The target was the bacterial ATP-dependent Clp protease ATP-binding subunit ClpB.

Target sequence: MKARGITLEVNDAARVWLADIGYDPVYGARPLKRVIQRTLENPLAIRILEGHLKEGDMARVSVDDKGEGLVITGSA

Starting minibinder sequence: QEEEEEEEEEEEAEELLEEALRRSAPSPAARRRFLIRIITKHLRALQPYLTKIAAQVASNGPSAEEVMKELNEFSNVLFKKAIND

All structures here, and all gains, losses and unchanged results, were computed rather than measured.

## Variant 1: positions 18 and 55

With aspartate in place of the binder's Glu18 and arginine in place of Ala55, predicted affinity stayed about the same. Asp18 kept a hydrogen bond to the backbone of the target's Ala29 and added a salt bridge to its Arg30, while Arg55 paired with the target's Glu55. Losses elsewhere, including the hydrogen bond from binder Thr40 to target Arg15, may have offset these gains. The starting design remained the template, the best design so far and the basis for further replacements.

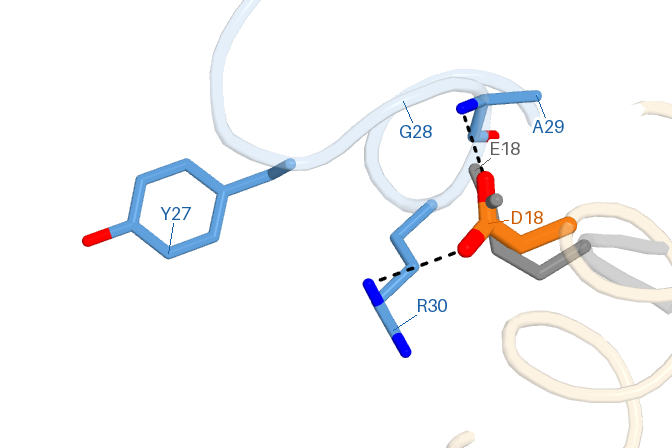
Aspartate in place of Glu18 near target Ala29 and Arg30, with the old side chain gray, the new one orange and target residues blue. Here and below, any dashes link polar atoms that lie close in one sampled model; the text follows the consensus of the predictions, so the two can differ.

## Variant 2: positions 39 and 76

Tyrosine in place of Ile39 and tryptophan in place of Asn76 weakened the modelled interaction. Ile39, on the binder's second helix, had nestled among the target's Arg15, Leu18, Ala19 and Leu32; tyrosine reached Ile36 there but lost Leu32. On the third helix, Trp76 rested against target Lys33 without asparagine's hydrogen bond. Either ring may have been too bulky, and neither was kept.

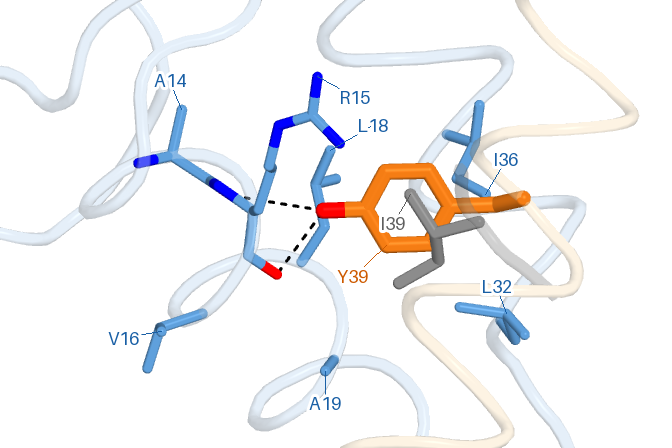
Tyrosine in place of Ile39 among target Arg15, Leu18, Ala19, Leu32 and Ile36.

## Variant 3: positions 47 and 72

Glutamate in place of Gln47, with arginine in place of Asn72, was expected neither to help nor to hurt, so the template stood. Glu47, similar in shape to glutamine, preserved the hydrogen bond to the backbone of target Leu8. Arg72 gave up a hydrogen bond to target Gln37, suggesting that this bond was dispensable.

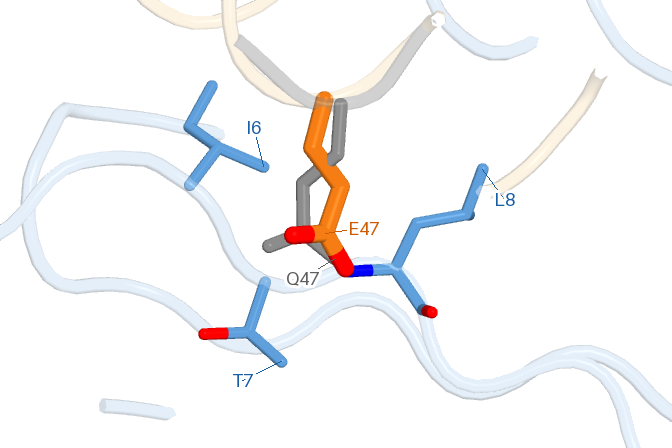
Glutamate in place of Gln47 beside target Ile6, Thr7 and Leu8.

## Variant 4: positions 75 and 76

Proline in place of Ser75 and aspartate in place of Asn76 lowered predicted affinity. Serine had hydrogen-bonded to the target's Lys33 and Glu41. Proline made neither bond, and it also tends to distort helices. Asp76 formed a salt bridge with the same lysine, which apparently could not compensate, and the pair was dropped.

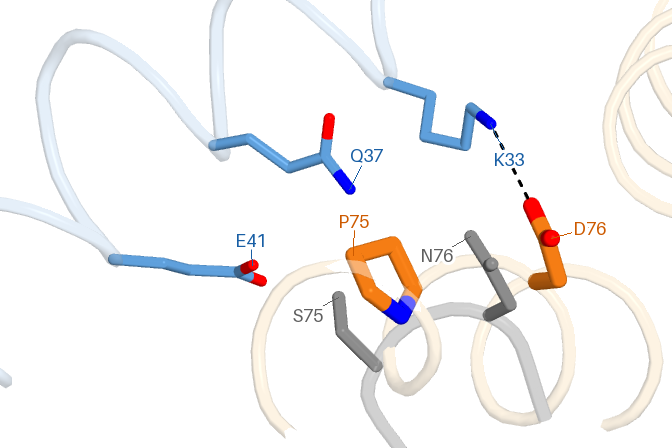
Proline in place of Ser75 and aspartate in place of Asn76 near target Lys33, Gln37 and Glu41.

## Variant 5: positions 32 and 46

Glutamate in place of Arg32 and isoleucine in place of Leu46 left the modelled interaction essentially unchanged and were not adopted. The charge reversal turned a salt bridge with target Asp20 into a meeting of negative charges, and Ile46 only grazed target Glu41, where leucine had made firmer contact. The bridge may have contributed little, as is common when water screens the charges.

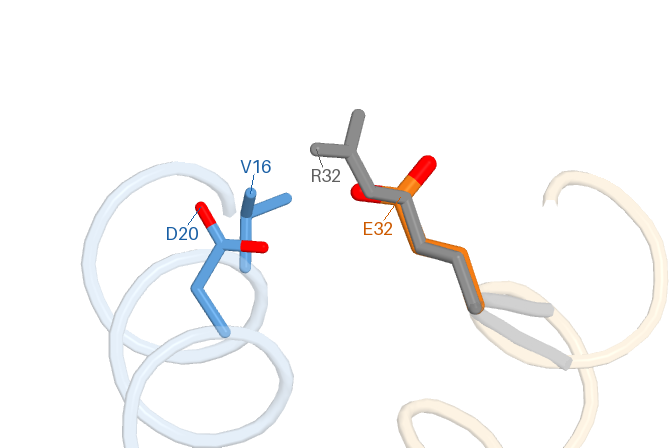
Glutamate in place of Arg32 near target Val16 and Asp20.

## Variant 6: positions 51 and 75

With isoleucine in place of Thr51 and aspartate in place of Ser75, predicted affinity fell. Ile51, lacking a hydroxyl, lost the hydrogen bond to the backbone of target Ile6. Asp75 formed a salt bridge with target Lys33 but brought its negative charge close to target Glu41. Binder Leu43 also drew away from the target's Leu8 and Leu40. Either replacement could have been responsible, and both were discarded.

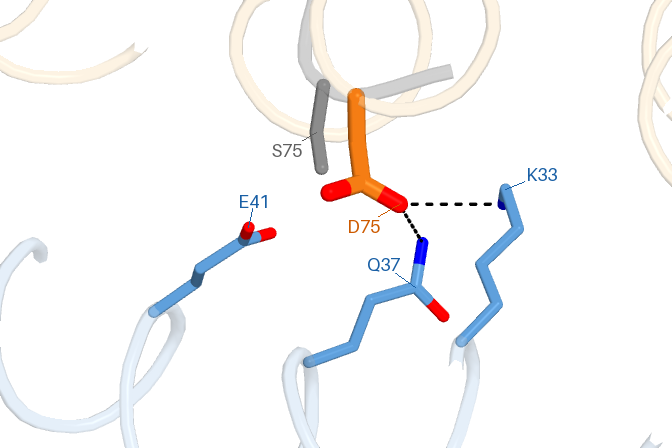
Aspartate in place of Ser75 with target Lys33, Gln37 and Glu41.

## Variant 7: positions 21 and 75

Valine in place of Leu21, together with arginine in place of Ser75, was expected to hurt. Arginine mirrored aspartate's situation, pairing with target Glu41 while approaching the positive charge of target Lys33. A charge of either sign at this position thus met an unfavorable neighbor. The shorter Val21 also lost contact with target Tyr23, another possible cost. The template was retained.

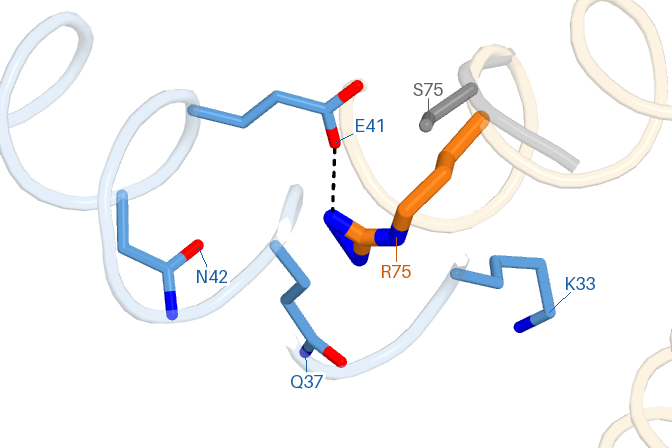
Arginine in place of Ser75 near target Lys33, Gln37, Glu41 and Asn42.

## Variant 8: positions 40, 47 and 79

Valine in place of Thr40, valine in place of Gln47 and glutamate in place of Phe79 made the modelled interaction much weaker. Val40 lost the hydrogen bond to target Arg15, Val47 lost the one to the backbone of target Leu8, and Glu79 lacked phenylalanine's hydrophobic contact with target Leu32. Salt bridges from the binder's first helix to target Arg34 vanished too. Since the Thr40 bond had also disappeared in neutral variants, the other losses seemed likelier causes. No replacement was kept.

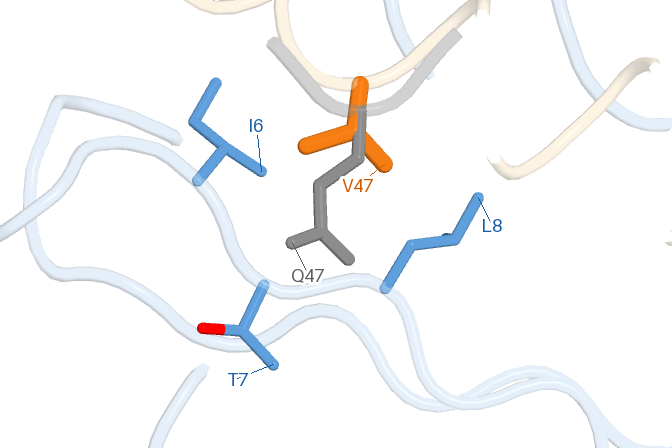
Valine in place of Gln47 beside target Ile6, Thr7 and Leu8.

## Variant 9: positions 32 and 46

With alanine in place of Arg32 and valine in place of Leu46, predicted affinity held roughly steady, and the template stayed. Ala32 had no lasting contact with the target, and Val46 merely brushed its Glu41. Together with variant 5, this suggested that neither original side chain carried much of the interface.

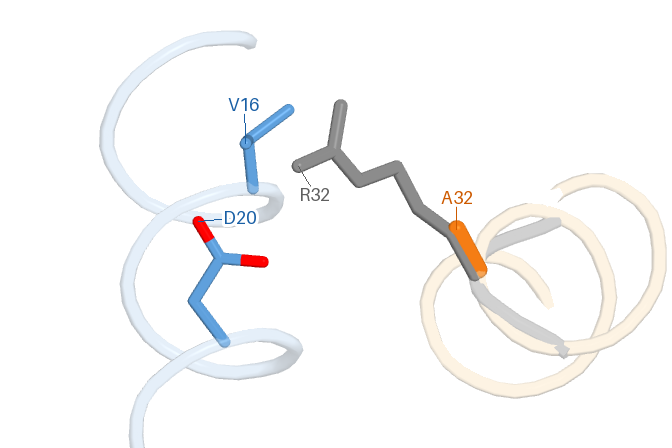
Alanine in place of Arg32 near target Val16 and Asp20.

## Variant 10: positions 54, 67 and 68

Tyrosine in place of Ala54, glutamine in place of Val67 and leucine in place of Met68 made little difference to predicted affinity. Tyrosine spread across the target's Ile6, Ile48, Lys54 and Glu55. Meanwhile, Gln67 loosened contact with target Leu49, as did Leu68 with target Asn42 and Ala45. Gains and losses may have cancelled, and the set was not carried forward.

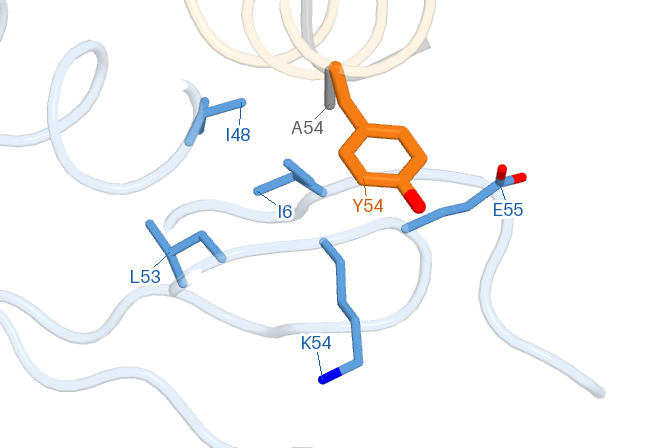
Tyrosine in place of Ala54 with target Ile6, Ile48, Lys54 and Glu55.

## Variant 11: positions 53 and 75

Given tryptophan in place of Ile53 and asparagine in place of Ser75, the modelled interaction got weaker, so the template was kept. Trp53 lay against target Ile48, as isoleucine had. Asn75 hydrogen-bonded to target Glu41 but not to target Lys33. Every variant that removed Ser75 had fared worse, suggesting that a small hydroxyl best suited the space between these opposite charges, although another replacement was always present.

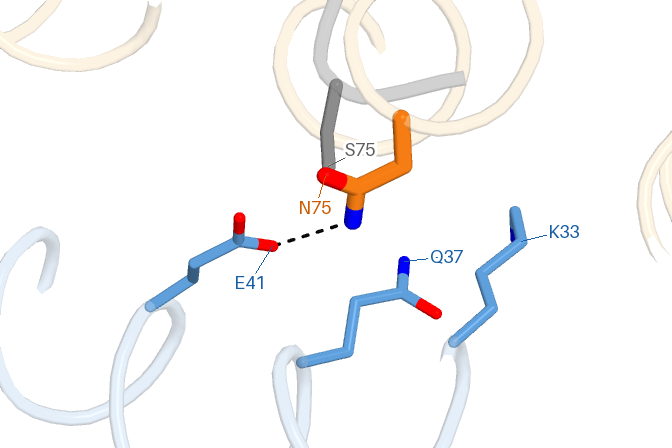
Asparagine in place of Ser75 near target Lys33, Gln37 and Glu41.

## Variant 12: positions 43 and 50

Methionine in place of Leu43 and isoleucine in place of Leu50 left predicted affinity about level and were set aside. Met43 held on to the target's Val10 and Leu40 but not its Leu8, while Ile50 shifted from the target's Ile48 to its Ile6 and Leu44. This hydrophobic surface seemed to accept different nonpolar shapes of similar size.

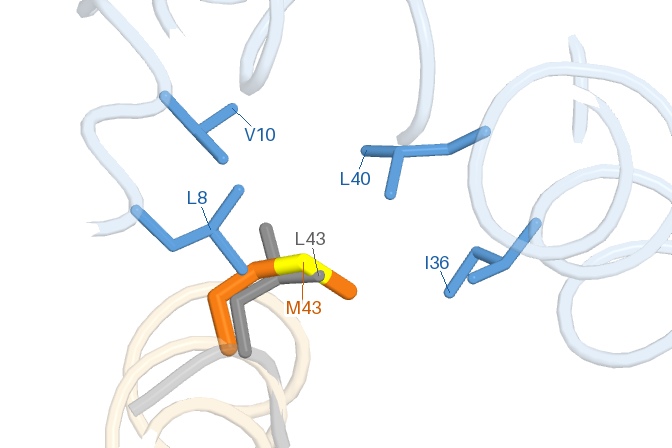
Methionine in place of Leu43 among target Leu8, Val10, Ile36 and Leu40.

## Variant 13: positions 10, 14 and 55

With glutamine in place of Glu10, glycine in place of Glu14 and arginine in place of Ala55, predicted affinity rose. Both glutamates' salt bridges to target Arg34 were lost. Gln10 instead hydrogen-bonded to target Gln37, and Gly14 scarcely reached target Arg30, against which binder Glu15 now settled. Arg55 again paired with target Glu55, but it had also appeared in the neutral first variant and could not be credited alone. All three replacements entered the template.

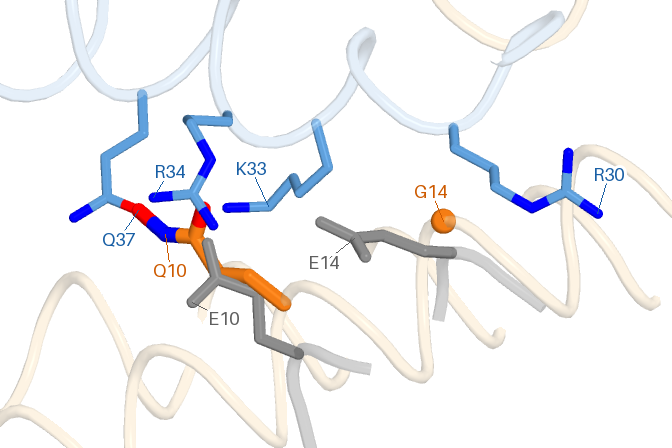
Glutamine in place of Glu10 and glycine in place of Glu14 near target Arg30, Lys33, Arg34 and Gln37.

## Variant 14: positions 11 and 42

Glycine in place of Glu11 and asparagine in place of His42 were expected to hurt relative to the new template. Histidine had lain against target Ile36 and hydrogen-bonded to target Glu41, whereas the smaller asparagine hardly reached either. Position 11 had no stable target contact before or after, though another glycine might have destabilized the first helix. Both replacements were rejected.

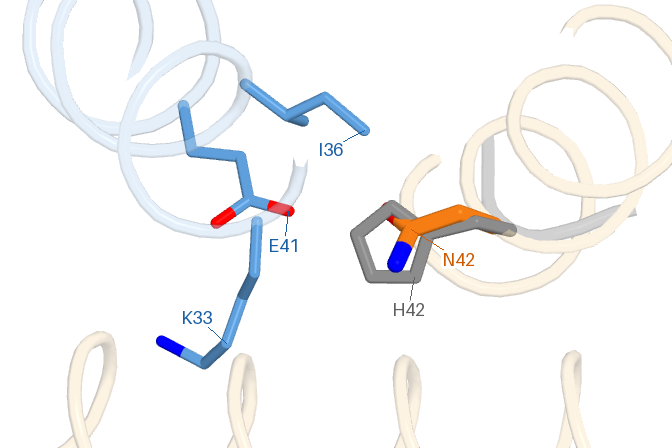
Asparagine in place of His42 near target Lys33, Ile36 and Glu41.

## Variant 15: positions 1 and 70

Serine in place of Gln1 and lysine in place of Glu70 strengthened the modelled interaction, and both joined the template. Neither position made sustained contact with the target in either form. Binder Gln10 gained a hydrogen bond to target Arg34, but the contacts did not explain how these replacements produced the improvement.

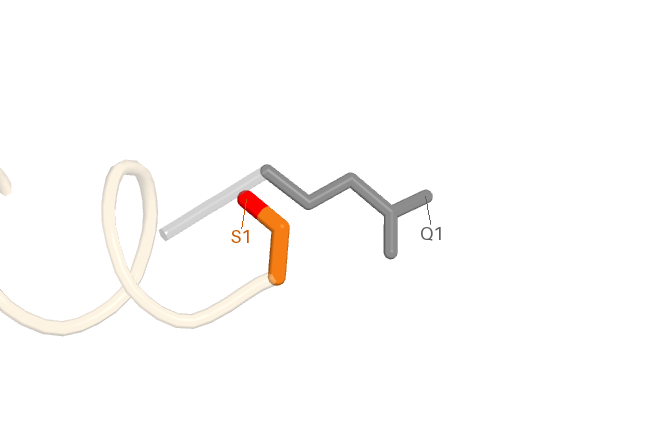
Serine in place of Gln1, with no target residue near enough to be drawn.

## Variant 16: positions 18 and 43

With proline in place of Glu18 and valine in place of Leu43, predicted affinity fell sharply. Pro18 lost all steady contact with the target's Gly28, Ala29 and Arg30, including the backbone hydrogen bond. Binder Gln10 also parted from the target's Lys33 and Arg34, consistent with proline disturbing the first helix. The shorter Val43 missed target Leu40, which may have added to the damage. The template stood.

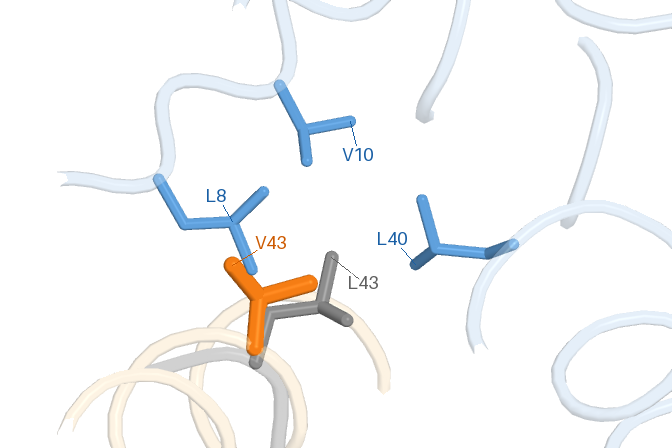
Valine in place of Leu43 with target Leu8, Val10 and Leu40.

## Variant 17: positions 6 and 18

Isoleucine in place of Glu6 and aspartate in place of Glu18 were expected to help, and both were kept. Binder position 6 made no lasting target contact either way. Asp18 preserved glutamate's contacts and added a salt bridge to target Arg30, while binder Glu15 lost its own. Asp18 had been part of the neutral first variant, so the gain may have depended on the altered template or on the accompanying replacement.

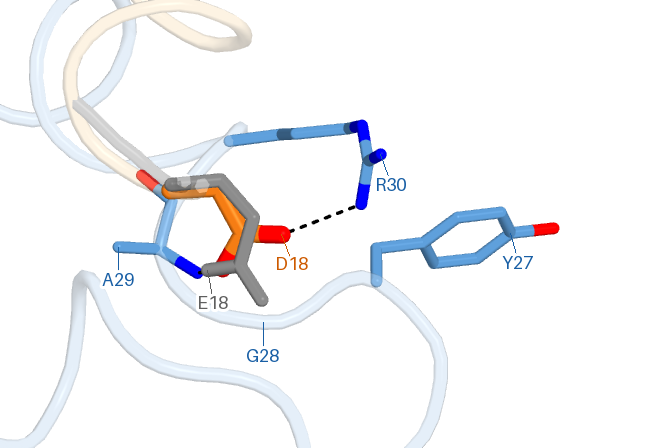
Aspartate in place of Glu18 beside target Gly28, Ala29 and Arg30.

## The resulting design

Variant 17 was the best overall, with a modelled interaction far stronger than that of the starting design. Its new residues were Ser1, Ile6, Gln10, Gly14, Asp18, Arg55 and Lys70.

Final sequence: SEEEEIEEEQEEAGELLDEALRRSAPSPAARRRFLIRIITKHLRALQPYLTKIARQVASNGPSAEEVMKKLNEFSNVLFKKAIND

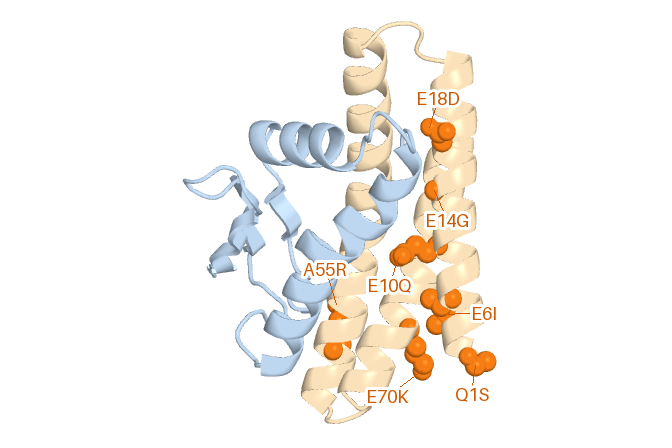
The whole final complex, with the target pale blue, the binder pale orange and side chains that differ from the start as orange spheres.

The predictions favored preserving the binder's hydrophobic contacts: isoleucine at 39 against target Leu18, Ala19 and Leu32, leucine or methionine at 43 reaching target Leu40, Leu21 against target Tyr23, and Phe79 against target Leu32. Around these they favored well-placed polar groups: glutamine or glutamate at 47 and threonine at 51 for the target's backbone, His42 for target Glu41, and a small, uncharged Ser75 between target Lys33 and Glu41. The best combination also offered Gln10 to target Arg34 and Gln37, Asp18 to target Ala29 and Arg30, and Arg55 to target Glu55. Binder positions 32 and 46 appeared tolerant.

Because replacements always came in groups, each of these preferences remained an inference. Within that limit, the predictions favored avoiding proline in the contacting helices, charged or larger residues at 75, a bulky ring at 39, shorter side chains at 42, 43 and 47, and an acidic residue at 79.